The target was a DUF3889 domain-containing protein from an unclassified Paenibacillus.

Target sequence: MYTLLDYKYIGKSNVAPGVVQQQFRFWVKKDGAEFPLIVSIRYDPVTEKVFTILMEQENRGTLRIL

Starting nanobody binder, numbered sequentially along the chain: EVQLVESGGGLVQAGGSLRLSCAASGSISLILEMGWYRQAPGKQRVVVASITDGGRTKYSNSVKGRFTISRDNAKNTVYLQMNSLKPEDTAVYYCWLFGILARDYWGQGTQVTVSS

Predicted complex (target, then binder):
């Protein structure tokens, strides 16, 4: 489980018709370790339905769909 | 549809205390941060205090040591305990919420008036 310690909004972009991507940098704590994540949220800007949330540890380059 | 309902404002003499409350309701996405802003007559709305979902607090320099922000995550409610109030604290206080879709939500504001 993750505890959100802080966040910074990076920005948003239109990635396809009807799909917006928001990005944040999160600082989280898990099992005593604190580390940054890049979080990307894709959603429908009209309905605000979330399609995907992708999280990547900033220094790892691995992407996971949550 | 998110609604923020503030309460606890009023008239108080300098040196006194007030506690503001703000409850968030409606279709709430993941909340990243909640807080309080204030706007004095003829001035810009400025941050007073905020608290993240993980409990990290931030205060403006003018209120440090006098104001305390806290939250009840189960109720989506944020509180501002205001002690040692000064006439300079007179303002409309607005509840603020920031969610994961990078949207701000604001309350209607509650007046705090501190008389000398």
């Amino acid at each position: 489980m993750y505890t959100l310690l802080d966040y910074k909004y990076i920005g948003k972009s239109n990635v396809a018709p009807g799909v917006v991507q928001q990005q944040f940098r999160f600082w989280v704590k898990k099992d005593g370790a604190e580390f940054p994540l890049i979080v990307s949220i894709r959603y429908d800007p009209v309905t605000e339905k979330v399609f995907t949330i992708l999280m990547e540890q900033e220094n790892r380059g691995t992407l996971r769909i949550l | 549809e998110v609604q923020l309902v503030e309460s606890g404002g009023g008239l108080v003499q300098a040196g006194g205390s007030l506690r503001l409350s703000c409850a968030a309701s409606g279709s709430i996405s993941l909340i990243l941060e909640m807080g309080w802003y204030r706007q004095a007559p003829g001035k810009q709305r400025v941050v007073v205090a905020s608290i993240t979902d993980g409990g990290r607090t931030k205060y403006s320099n003018s209120v440090k040591g006098r104001f305390t922000i806290s939250r009840d995550n189960a109720k989506n409610t944020v509180y501002l305990q205001m002690n040692s109030l000064k006439p300079e604290d007179t303002a409309v206080y607005y509840c603020w919420l920031f969610g994961i879709l990078a949207r701000d939500y604001w309350g209607q504001g509650t007046q705090v008036t501190v008389s000398s």

All structures and outcomes were computed predictions, and none was measured in an assay.

The binder bearing L32→Y and F98→Y was predicted to stick to the target less well than the starting design, the first baseline. Both original side chains had packed against target Y7 and F24, with L32 also reaching F26. The mutant could not be placed reliably, so its contacts offered no explanation and neither tyrosine could be singled out.

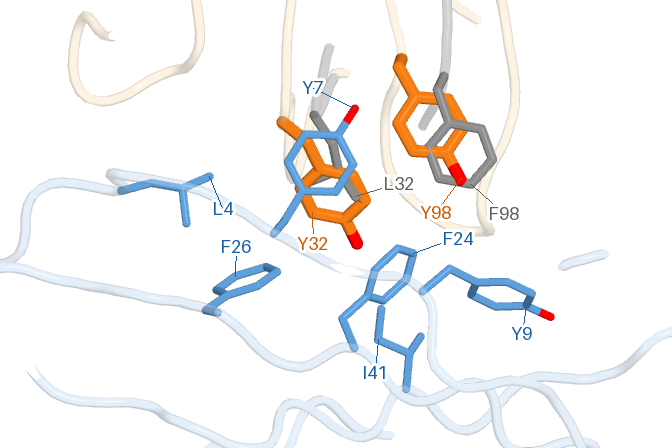
L32→Y and F98→Y with target Y7, F24 and F26, showing old side chains in gray, new ones in orange and target residues in blue. In every panel, a dashed line is a polar contact in that particular model; the text counts only contacts that most of the models share.

For the R103→K mutant, predicted affinity improved. Arginine and lysine at this CDR3 position both formed a salt bridge with target E48, so the contacts did not account for the gain. K103 entered the baseline.

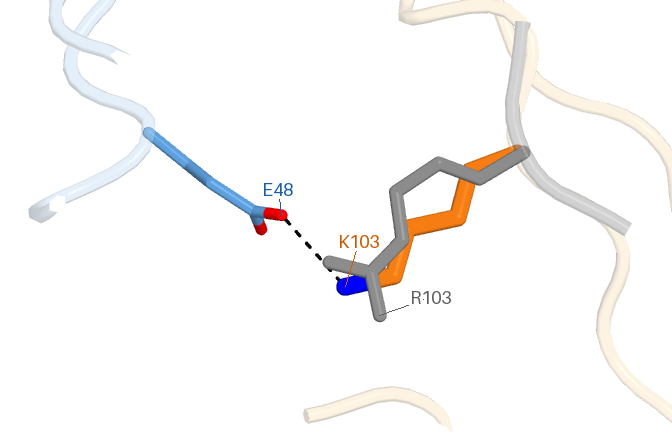
R103→K with target E48.

Together, L101→P and K103→L produced much weaker predicted binding, with no dependable pose. In the baseline, CDR3 residue L101 made a backbone hydrogen bond to target Q22 and packed against Y43 and E48. Proline lacks a backbone NH, and leucine cannot replace the salt bridge of K103, so either mutation might have contributed.

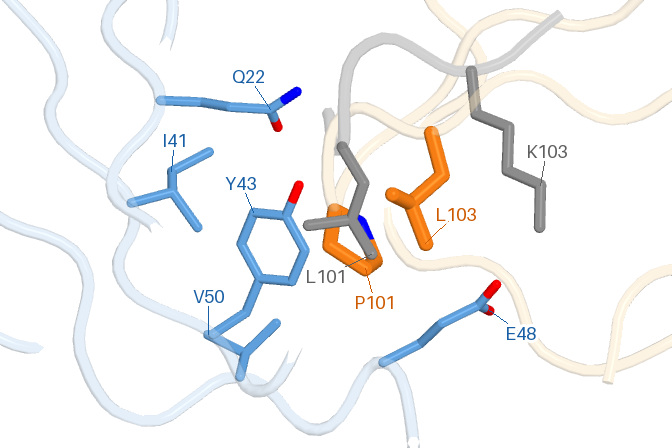
L101→P and K103→L with target Q22, Y43 and E48.

Applied to the baseline, T52→L strongly favored binding in the prediction. The CDR2 threonine had only grazed target L4, L5 and D6, whereas leucine packed against D6 and Y7. Binder A102 also gained contact with target Q22. The larger nonpolar side chain probably filled underused space beside the tyrosine ring, and L52 was carried forward.

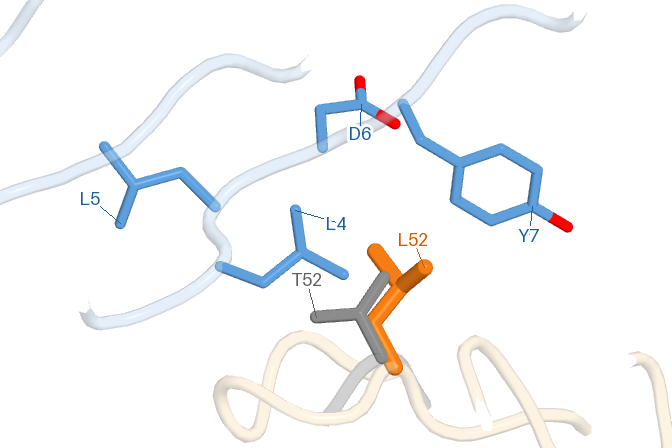
T52→L with target L4, L5, D6 and Y7.

In terms of predicted binding, S29→D was neither a gain nor a loss. This CDR1 residue brushed target V50 as serine, and both E48 and V50 as aspartate. It seemed too peripheral for the added charge to matter, and the baseline kept S29.

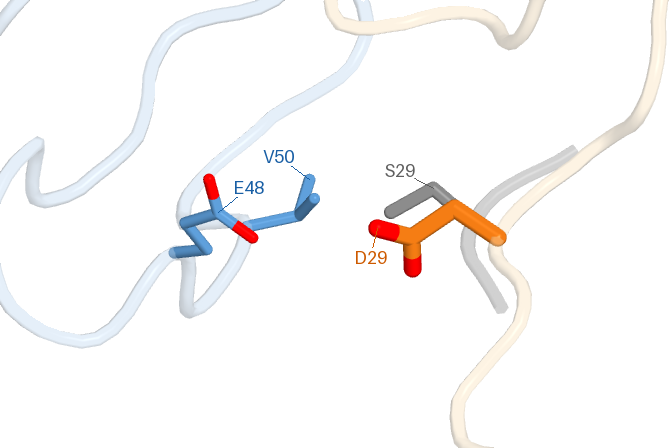
S29→D with target E48 and V50.

With L52→I and G99→T, the binder was predicted to outperform the baseline. I52 retained the packing on target D6 and Y7 and extended it to L4. Position 99 in CDR3 touched target F24 only lightly before and after, but neighboring I100 gained contact with target F26. The wider nonpolar contact may have helped, although the credit could not be divided between the mutations. Both joined the baseline.

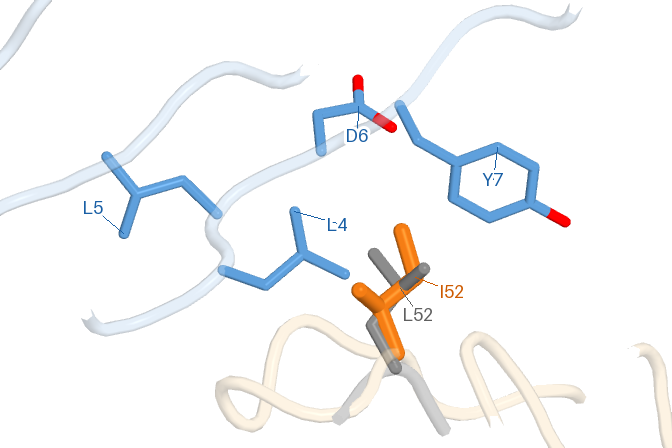
L52→I with target L4, D6 and Y7.

The binder carrying G54→L and F98→L was expected to hold the target less tightly than the baseline. G54 in CDR2 had formed a backbone-to-backbone hydrogen bond with target L4, but leucine there merely skimmed T3. L98 kept the contact with target Y7 and lost F24. Binder L32 and D53 also left target L4, and I100 left F26, so the cost may have arisen in either loop.

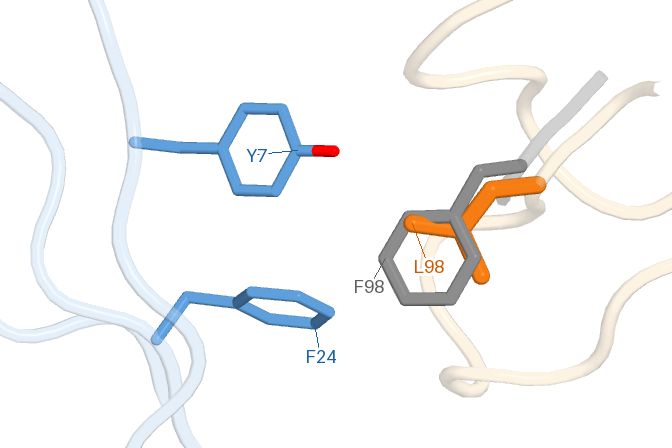
F98→L with target Y7 and F24.

For the G54→Y mutant, computed affinity declined. The backbone hydrogen bond to target L4 disappeared, and tyrosine made no lasting contact in its place. Binder L32 and D53 again lost L4, despite new packing of R56 on target D6. This single mutation suggested that glycine's small size or backbone freedom let CDR2 lie against the target strand.

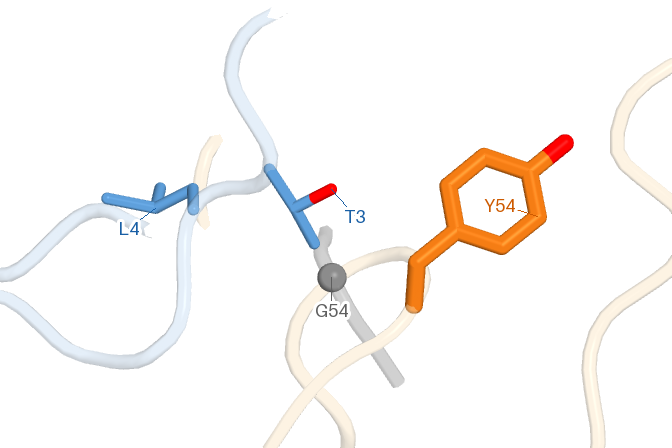
G54→Y with target T3 and L4.

Combining G54→L with L101→M gave much weaker predicted binding. L54 lost the hydrogen bond to target L4 and found no stable partner. M101 preserved the backbone bond to target Q22 and the packing on Y43, but exchanged E48 for V50, while binder A102 lost Q22. Both loops were disturbed, leaving the share due to methionine uncertain.

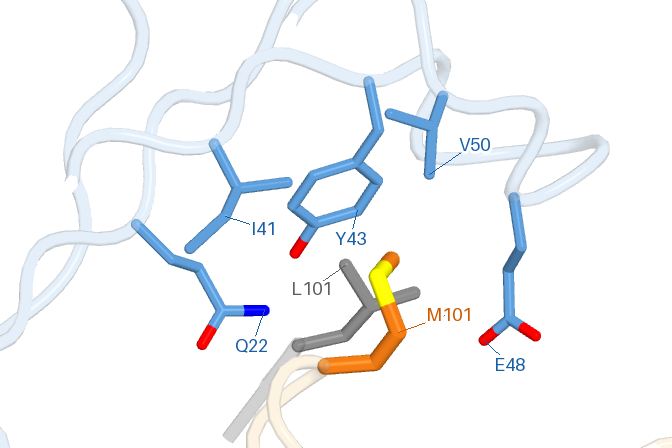
L101→M with target Q22, Y43, E48 and V50.

Introduced into the baseline, L101→W was predicted to disfavor binding strongly. Tryptophan kept the backbone bond to target Q22 and packed against I41, Y43 and V50, but no longer against E48. Binder A102 again lost Q22. The bulky ring may have shifted CDR3, and reaching additional nonpolar residues did not compensate.

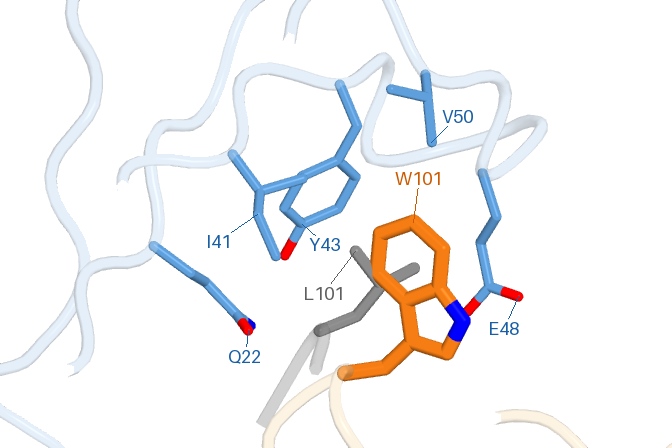
L101→W with target Q22, I41, Y43, E48 and V50.

For predicted binding, L32→F was a large step backward from the baseline. Phenylalanine at this CDR1 position packed against the same target residues as leucine: L4, Y7, F24 and F26. The only loss was between binder I100 and target F26. The ring may have crowded the site, but the contacts did not explain so large a decline.

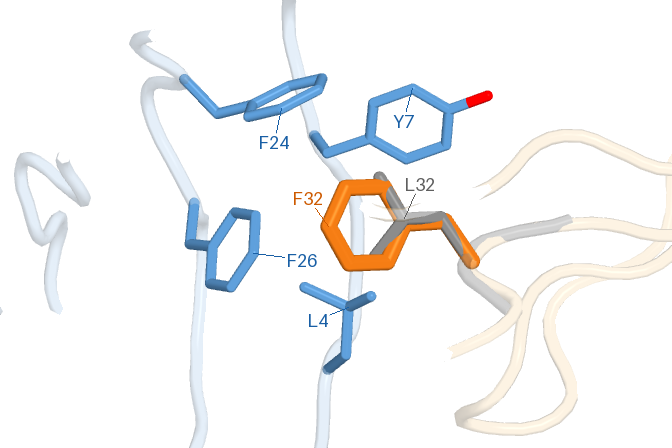
L32→F with target L4, Y7, F24 and F26.

When D53→I and G54→A were assessed together, the modelled binder underperformed the baseline. Both new side chains packed against target L4, as D53 had, but the backbone hydrogen bond from position 54 was gone. Binder I52 traded target D6 for L5, L32 lost L4, and I100 lost F26. Even a methyl group at 54 may have been disruptive, though its effect was not separated from that of I53.

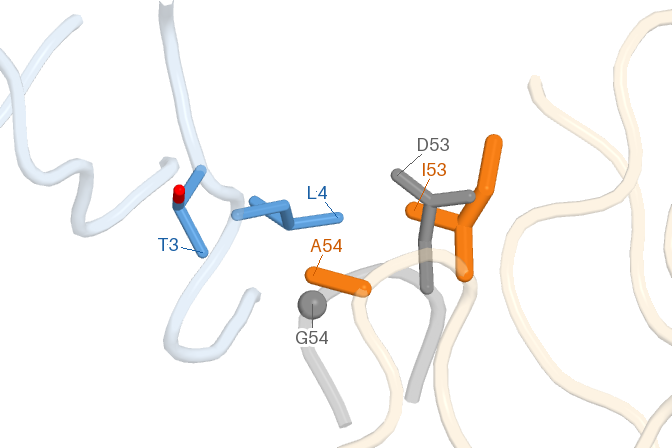
D53→I and G54→A with target T3 and L4.

The binder bearing L32→R and R56→F was predicted to adhere far less well than the baseline. No trustworthy complex emerged from which to read contacts. Arginine put a charge at a position that had faced nonpolar and aromatic target residues, while phenylalanine removed the CDR2 charge that had paired with target D6. Either could have been costly.

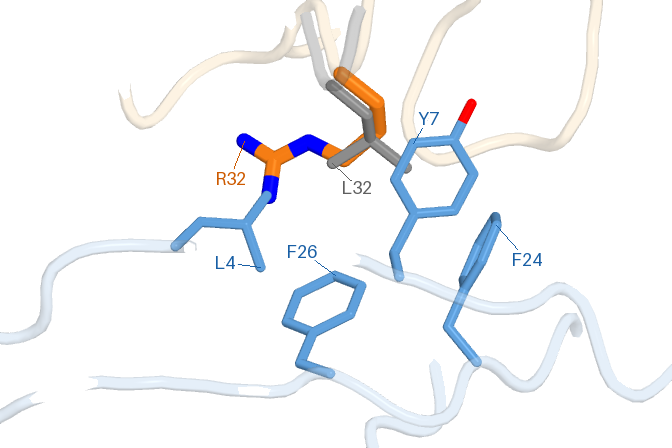
L32→R with target L4, Y7, F24 and F26.

For the L101→A mutant, expected affinity fell sharply. The backbone bond to target Q22 survived, but the packing on Y43 and E48 vanished. Binder A102 lost target Q22, although I100 gained F24. Alanine was presumably too short to fill the space that leucine had occupied.

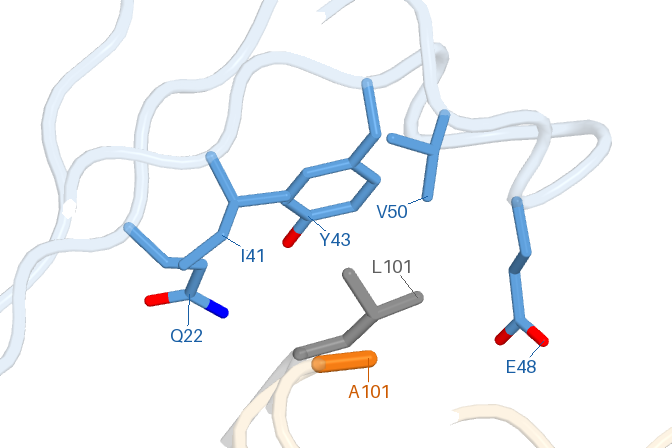
L101→A with target Q22, Y43 and E48.

The result of L101→V was much weaker computed binding. Valine retained the backbone bond to target Q22 and the packing on Y43, but did not reach E48. A new hydrogen bond from binder Y105 to target E48 did not make up the difference. Since both larger and smaller replacements fared poorly, leucine's particular shape appeared to matter beyond its hydrophobicity.

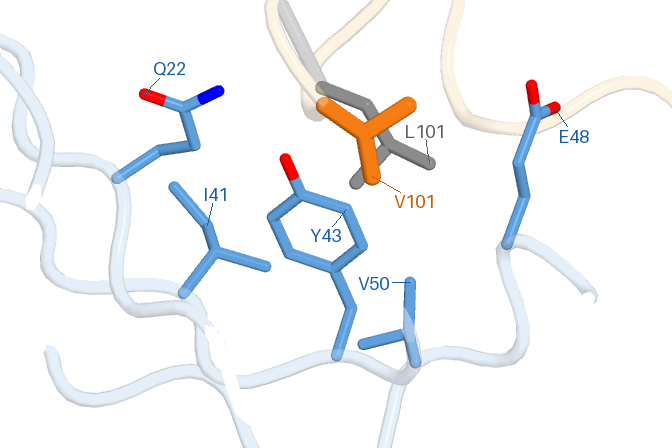
L101→V with target Q22, Y43 and E48.

On the baseline, L32→D strongly disfavored predicted binding. Aspartate kept none of leucine's packing on target L4, Y7, F24 and F26. Binder I31 moved onto L4 and F26, while D53 and I100 lost their respective contacts with those residues. A short, charged side chain was probably ill suited to this hydrophobic patch.

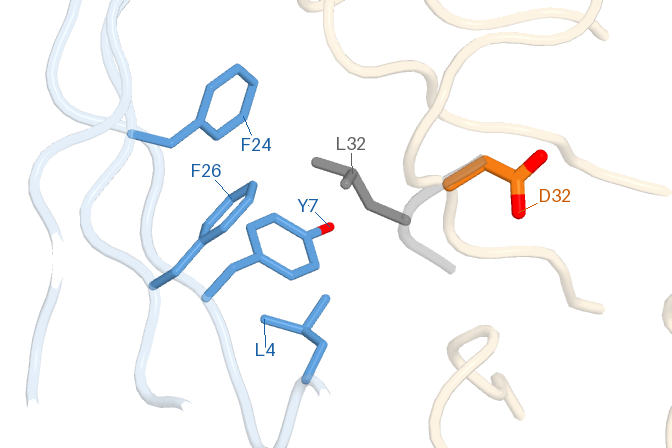
L32→D with target L4, Y7, F24 and F26.

The best design was the baseline carrying T52→I, G99→T and R103→K. It was predicted to bind far better than the starting design, with a confidently modelled interface.

Final sequence: EVQLVESGGGLVQAGGSLRLSCAASGSISLILEMGWYRQAPGKQRVVVASIIDGGRTKYSNSVKGRFTISRDNAKNTVYLQMNSLKPEDTAVYYCWLFTILAKDYWGQGTQVTVSS

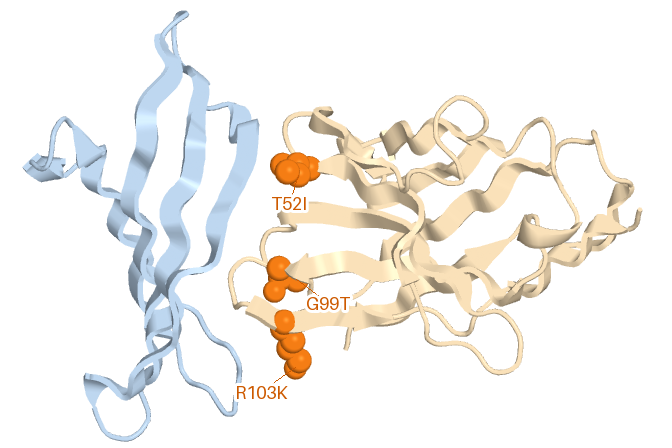
The whole final complex, with the target in pale blue, the binder in pale orange and side chains differing from the start as orange spheres.

Overall, the predictions favored closely fitted nonpolar side chains on the target's strands. Leucine suited binder position 32, against target L4, Y7, F24 and F26, and position 101, against Y43 and E48 with a backbone bond to Q22. Position 52 benefited from a branched aliphatic residue beside target D6 and Y7: leucine, or isoleucine as tested with T99. Binder F98, I100 and A102 completed the packing, and E33 hydrogen-bonded to target Y7, although none was varied alone.

Around this core, the predictions favored glycine at binder position 54, where every replacement lost the backbone bond to target L4. Positive residues met the target's acidic ones, with lysine preferred over arginine at 103 opposite E48, and R56 paired with D6. The changes to avoid, by these predictions, were a ring or a charge at 32, a side chain at 54, and a larger or smaller residue at 101.